# Reshaping a Minibinder Sheet Against a Bacterial Acyltransferase

The target is an acyltransferase from bacteria, shown here as a sequence that may be one domain of the protein.

Target sequence: MIQRIFQRLTNYYFSRRLSAFGNNTNIHHTVSIRNFNNVEIGDKVIINRQVVIWVSKLTIGNNVQINPNTCIYGRVEIGNNVMIAPNCMIASGNHGIDFGKVMIEQNCTTKGPIIIKDDVWIGANSVILDGVNIGKGAVIGAGSVVSHDVPEYSIVFGNPARFYKTRKDL

Starting minibinder: DDDDYRVERFEEDGVVIYIVYFPDPDFGNFDAFIFVVLIRNEDGSYMLVVFIFVDDGDDLQVYVFFTTIDRDD

Every structure and outcome described here is a computed prediction, not a laboratory measurement.

## Strands 3 and 5 against the target's helices

The first mutant carried F35->L. Binder residue F35 sits on strand 3, where its ring packed against L9 and Y12 on the target's helices. The mutant ranked far lower than the starting design, which stayed the working design. The model found no reliable placement for it, so there are no new contacts to read. Leucine is greasy but has no aromatic ring, and that loss may matter beside Y12.

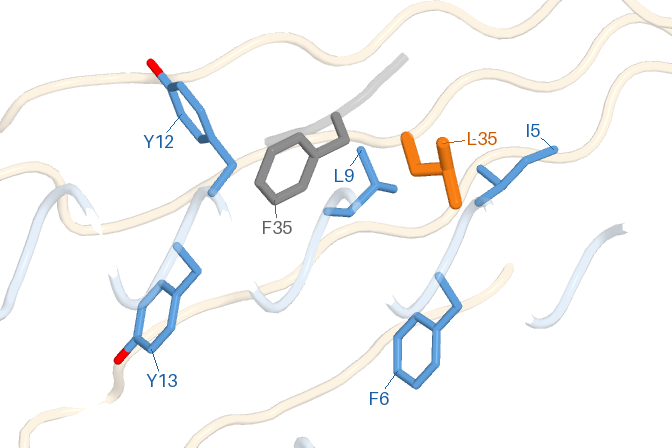
F35->L laid onto the earlier design's pose, with the old side chain gray, the new one orange and target residues I5, F6, L9, Y12 and Y13 blue. These views use one predicted model apiece and draw its polar contacts as dashes; a bond that most other predictions lack is treated as absent in the text.

Next came L60->V, on strand 5 of the binder. L60 rested against Y13, another helical residue of the target. This mutant also ranked far lower, and the working design was kept. Again the predicted placement was too uncertain to show what V60 touched. Valine is slightly smaller than leucine, but the contacts cannot say whether that caused the drop.

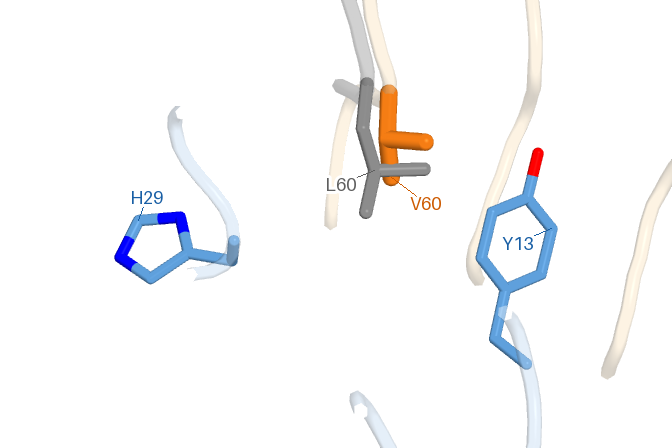
L60->V on the binder, near target residues Y13 and H29.

A second mutation at position 35, F35->A, cut the same ring back to a single methyl group. It ranked far lower, and F35 was retained. This time the pose was readable: A35 still met L9 but no longer reached Y12. Nearby, F33 lost its packing on R16, F53 lost Y13, and the backbone hydrogen bond from D58 to S32 disappeared. I19 newly packed on L9, and D55 formed a hydrogen bond with Y13. Alanine is probably too small to fill the space the ring had occupied.

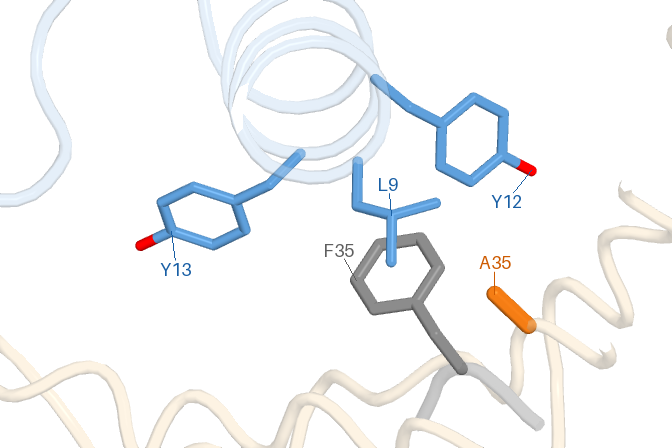
F35->A on the binder, near target residues L9, Y12 and Y13.

Position 60 was then tested with L60->I, again replacing the leucine that packed on Y13. The mutant ranked far lower, so L60 stayed. No dependable pose emerged. Isoleucine is the same size as leucine but branches closer to the backbone, as valine does, so side-chain shape may count here as well as bulk.

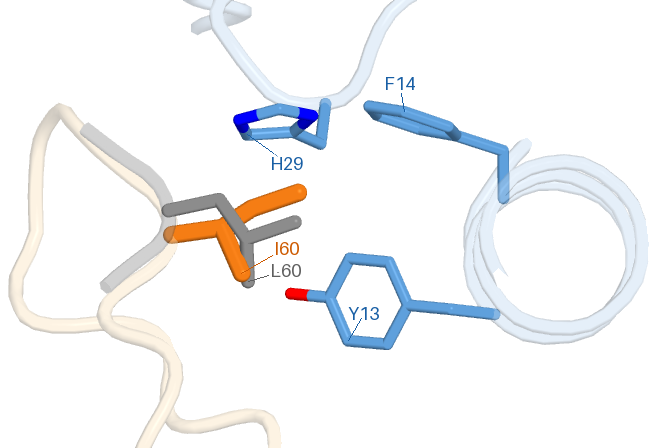
L60->I on the binder, near target residues Y13, F14 and H29.

## Strand 5 beside the polar loops

The mutation D59->R changed the neighboring residue on strand 5. D59 made only slight contact with S32, on a target strand. The mutant ranked higher and became the working design. R59 hydrogen-bonded to the backbone of T30 and to Q50, both in target loops, and packed on S32. Elsewhere, D58 gained a hydrogen bond to S32, and E12 began packing on R4. A likely reason is that arginine's long, polar side chain can reach partners that the short aspartate could not.

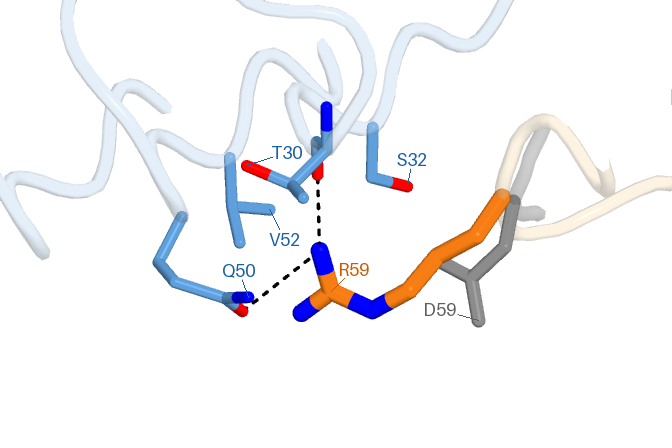
D59->R on the binder, near target residues T30, S32, Q50 and V52.

## Charged and aromatic positions across the sheet

The next mutant combined E8->T, Y21->I, D55->R and D56->E. E8, on strand 1, formed a salt bridge with R8; Y21, on strand 2, packed on L9 and Y12; and D55, on strand 4, formed a salt bridge with R17. D56, also on strand 4, had no steady target contact. Together the mutations ranked far lower, and none was carried forward. T8 made no steady contact, and I21 only grazed Y12 and R16. R55 lay against R17 and F36, placing two positive charges close together, while E56 still touched nothing steadily. E12 also lost its packing and salt bridge with R4. I17 exchanged M1 for L9, I19 gained Y12, and M47 gained I2. Lost charge pairing may explain much of the drop, but the four mutations cannot be separated.

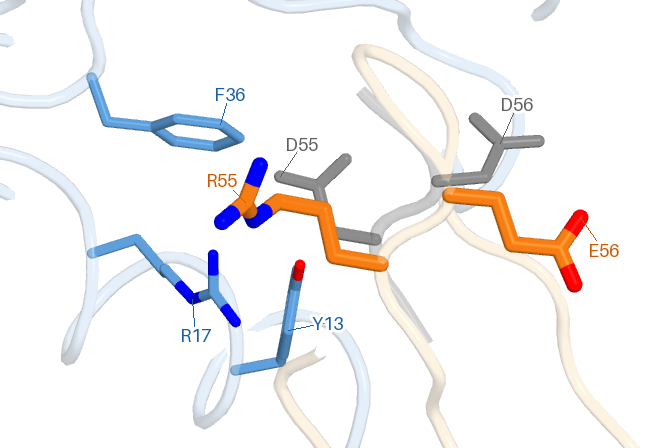
D55->R and D56->E on the binder, near target residues Y13, R17 and F36.

L60->V was then tried again, now with R59 beside it. L60 still packed on Y13 in the working design. The mutant ranked lower, though by less than when the same mutation was made in the starting design, and L60 was kept. V60 held on to Y13, while E12 stopped packing on R4. These small changes do not clearly explain the result.

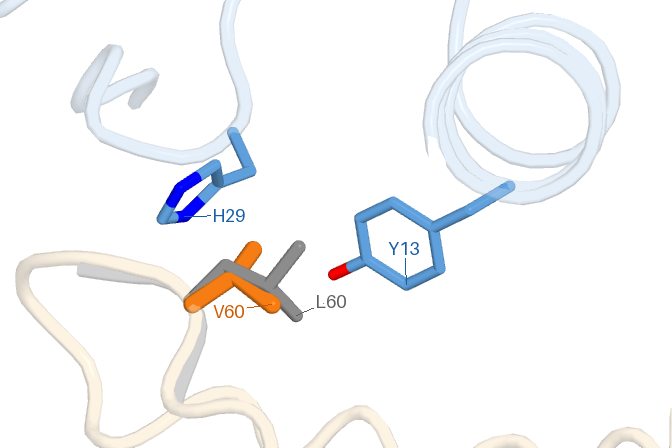
L60->V on the binder carrying R59, near target residues Y13 and H29.

Another combination brought together F10->Y, F35->E, F51->M and R59->T. F10, on strand 1, packed on R8; F35 on L9 and Y12; and F51, on strand 4, on I2, F6 and L9. R59 held T30, S32 and Q50. The mutant ranked far lower, leaving the working design unchanged. With no trustworthy pose, its contacts cannot be described. Placing a charged glutamate where F35 met a greasy, aromatic surface is a plausible problem, though the other mutations may have contributed.

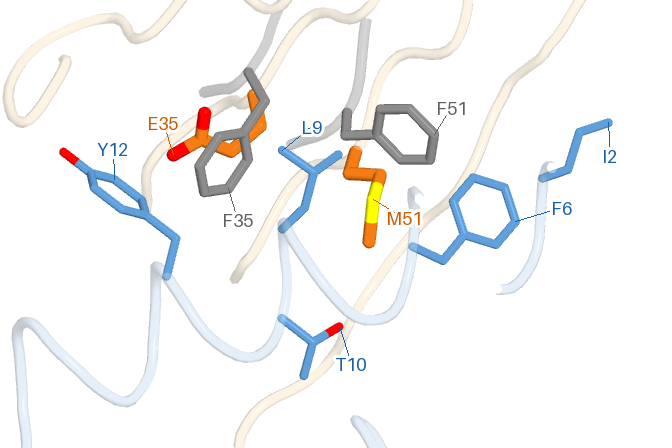
F51->M and F35->E on the binder, near target residues I2, F6, L9, T10 and Y12.

## The chain end and strand 1

D72->G altered a loop residue near the end of the binder, where D72 had no steady contact with the target. The mutant ranked level with the working design, so D72 was kept. G72 made no steady contact either, which fits a position lying away from the interface.

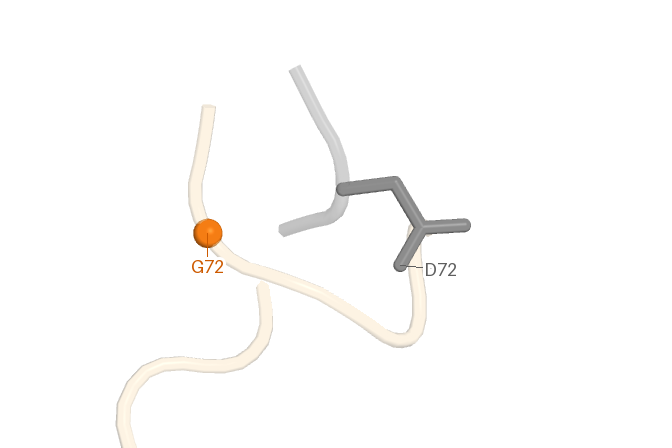
D72->G, with the old binder laid onto the new pose and no target residue close enough to be drawn.

On strand 1, E12->R reversed the charge of a residue that packed on R4 and formed a salt bridge with it. The mutant ranked about the same, and E12 remained. R12 now sat near R4 with a like charge, and R59 no longer packed on S32. Those contacts would suggest a penalty, so they do not explain why the ranking held steady.

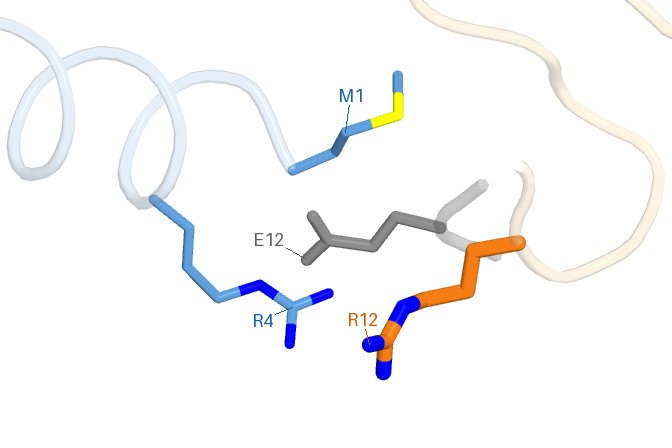
E12->R on the binder, near target residues M1 and R4.

F10->Y was next made alone. F10 packed on R8, a positively charged residue on the target's helices. The mutant ranked higher and became the working design. Y10 still packed on R8, while R59 lost its packing on S32. Tyrosine keeps the aromatic ring and adds a polar hydroxyl, which may suit a charged neighbor, although no new contact shows this directly.

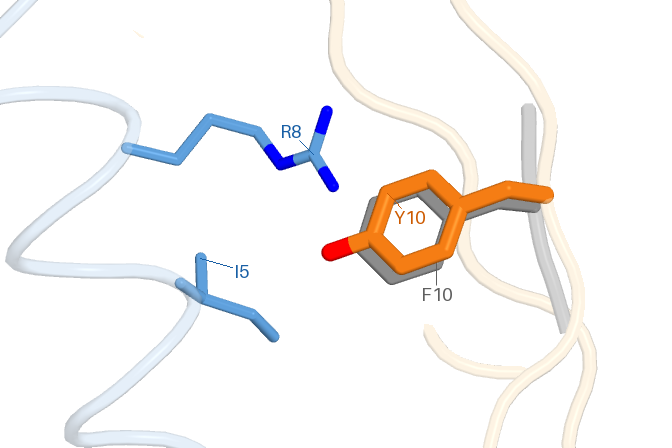
F10->Y on the binder, near target residues I5 and R8.

## Strands 4 and 5 together

A four-part mutant joined F53->Y, D55->P, L60->V and F66->R. F53, on strand 4, packed on F6, L9, T10 and Y13. D55 paired with R17, L60 packed on Y13, and F66, on strand 5, had no steady target contact. The mutant ranked higher, and all four mutations entered the working design. Y53 kept all of F53's packing and added hydrogen bonds to T10 and to the backbone of F6 and T10. P55 gave up the salt bridge and only brushed Y13 and R17; V60 still packed on Y13, and R66 came slightly near I2. D24 gained packing on R16, F51 gained I5, and D58 formed a backbone-to-backbone hydrogen bond with I33, while F33 lost R17. The hydroxyl at position 53 is a reasonable source of benefit, but no mutant isolated it.

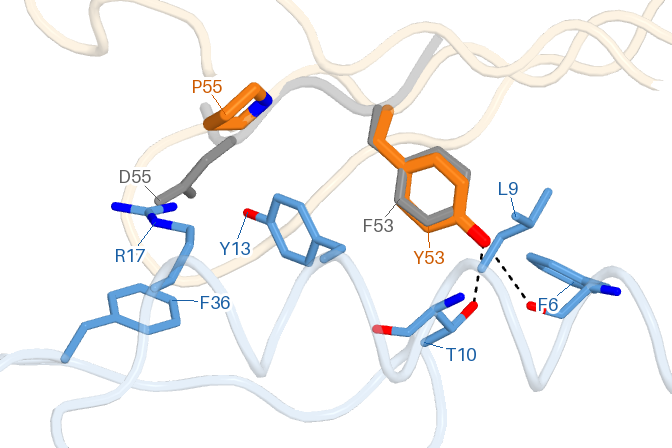
F53->Y and D55->P on the binder, near target residues F6, L9, T10, Y13, R17 and F36.

## Strands 1, 2, 4 and 5

E12->W, I19->T, R59->L and V60->A were introduced together. E12 packed on and paired with R4, I19 on strand 2 packed on L9, and V60 packed on Y13. R59 hydrogen-bonded to the backbone of T30 and packed on S32. The mutant ranked far lower and was set aside. Its placement was too uncertain to reveal new contacts. Leucine at 59 cannot replace arginine's polar interactions, which may have hurt, but the blame cannot be divided.

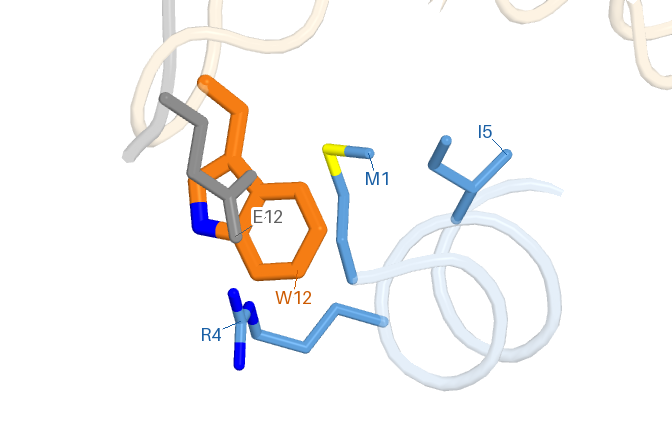
E12->W laid onto the earlier design's pose, near target residues M1, R4 and I5.

V62->E changed a strand 5 residue whose greasy side chain packed on F6. Alone, it ranked far lower, and V62 was kept. The model gave no dependable pose. A charged side chain facing aromatic F6 would probably lose favorable packing.

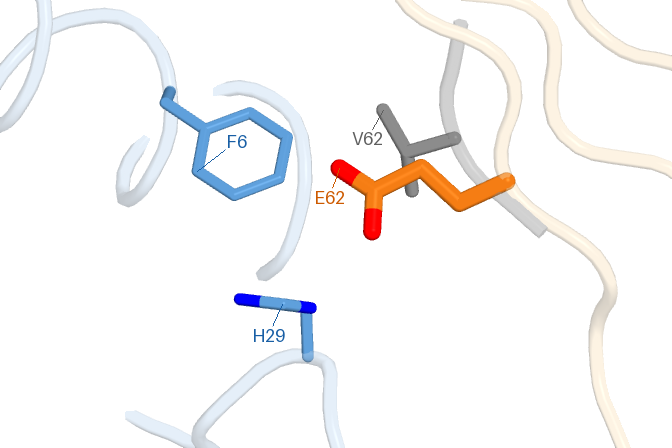
V62->E on the binder, near target residues F6 and H29.

Another mutant combined E8->Q, V49->F, Y53->L and R59->D. E8 paired with R8, V49 on strand 4 lay slightly near I2, Y53 packed on and hydrogen-bonded to the helices, and R59 engaged T30 and S32. It ranked far lower, and the working design stood. No reliable contacts could be assigned. Leucine cannot make the hydrogen bonds of Y53's hydroxyl, one possible cause among four changes.

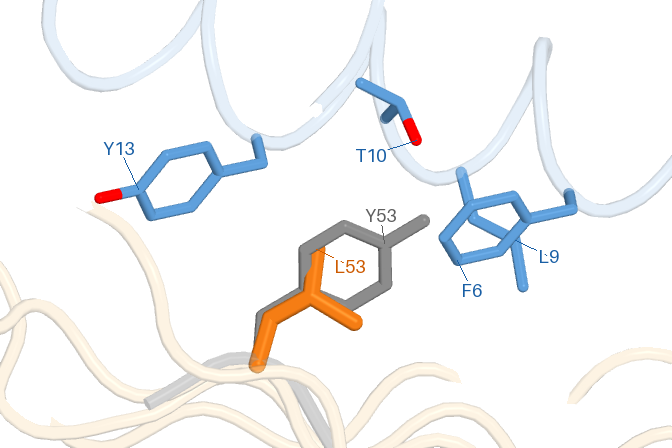
Y53->L on the binder, near target residues F6, L9, T10 and Y13.

The overall best was therefore the design carrying F10->Y, F53->Y, D55->P, D59->R, L60->V and F66->R. It was predicted to rank far higher than the starting design.

Final design: DDDDYRVERYEEDGVVIYIVYFPDPDFGNFDAFIFVVLIRNEDGSYMLVVFIYVPDGDRVQVYVFRTTIDRDD

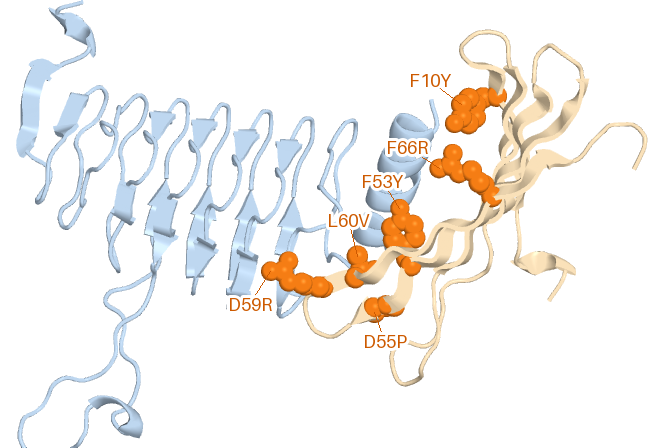
The whole final complex, with the target pale blue, the binder pale orange and the side chains that differ from the start shown as orange spheres.

## What this target wants from a binder

The predictions favor a greasy, aromatic sheet laid across the target's helices, with polar and charged groups around it. Position 35 is the clearest case: phenylalanine outranked both leucine and alanine when each was tested alone. Position 62 favors a greasy residue such as valine over glutamate. At 53, an aromatic residue fits the helical surface, and tyrosine may add useful hydrogen bonds, though its benefit was never isolated.

Position 60 depends on its surroundings. Leucine outranked valine in two backgrounds and isoleucine in one, yet valine belongs to the best design alongside other changes.

Around this core, arginine is favored over aspartate at 59, where it can reach the polar loops, and tyrosine over phenylalanine at 10, beside R8. Acidic residues such as E8, D24 and D58 pair with target arginines in the final model, but their individual value remains untested. Such pairs are not always decisive: reversing the charge at 12 left the ranking level, and the best design lacks the one at 55.

The predictions advise against shrinking the ring at 35 or putting a negative charge at 62. Changes at position 72 appear to matter little.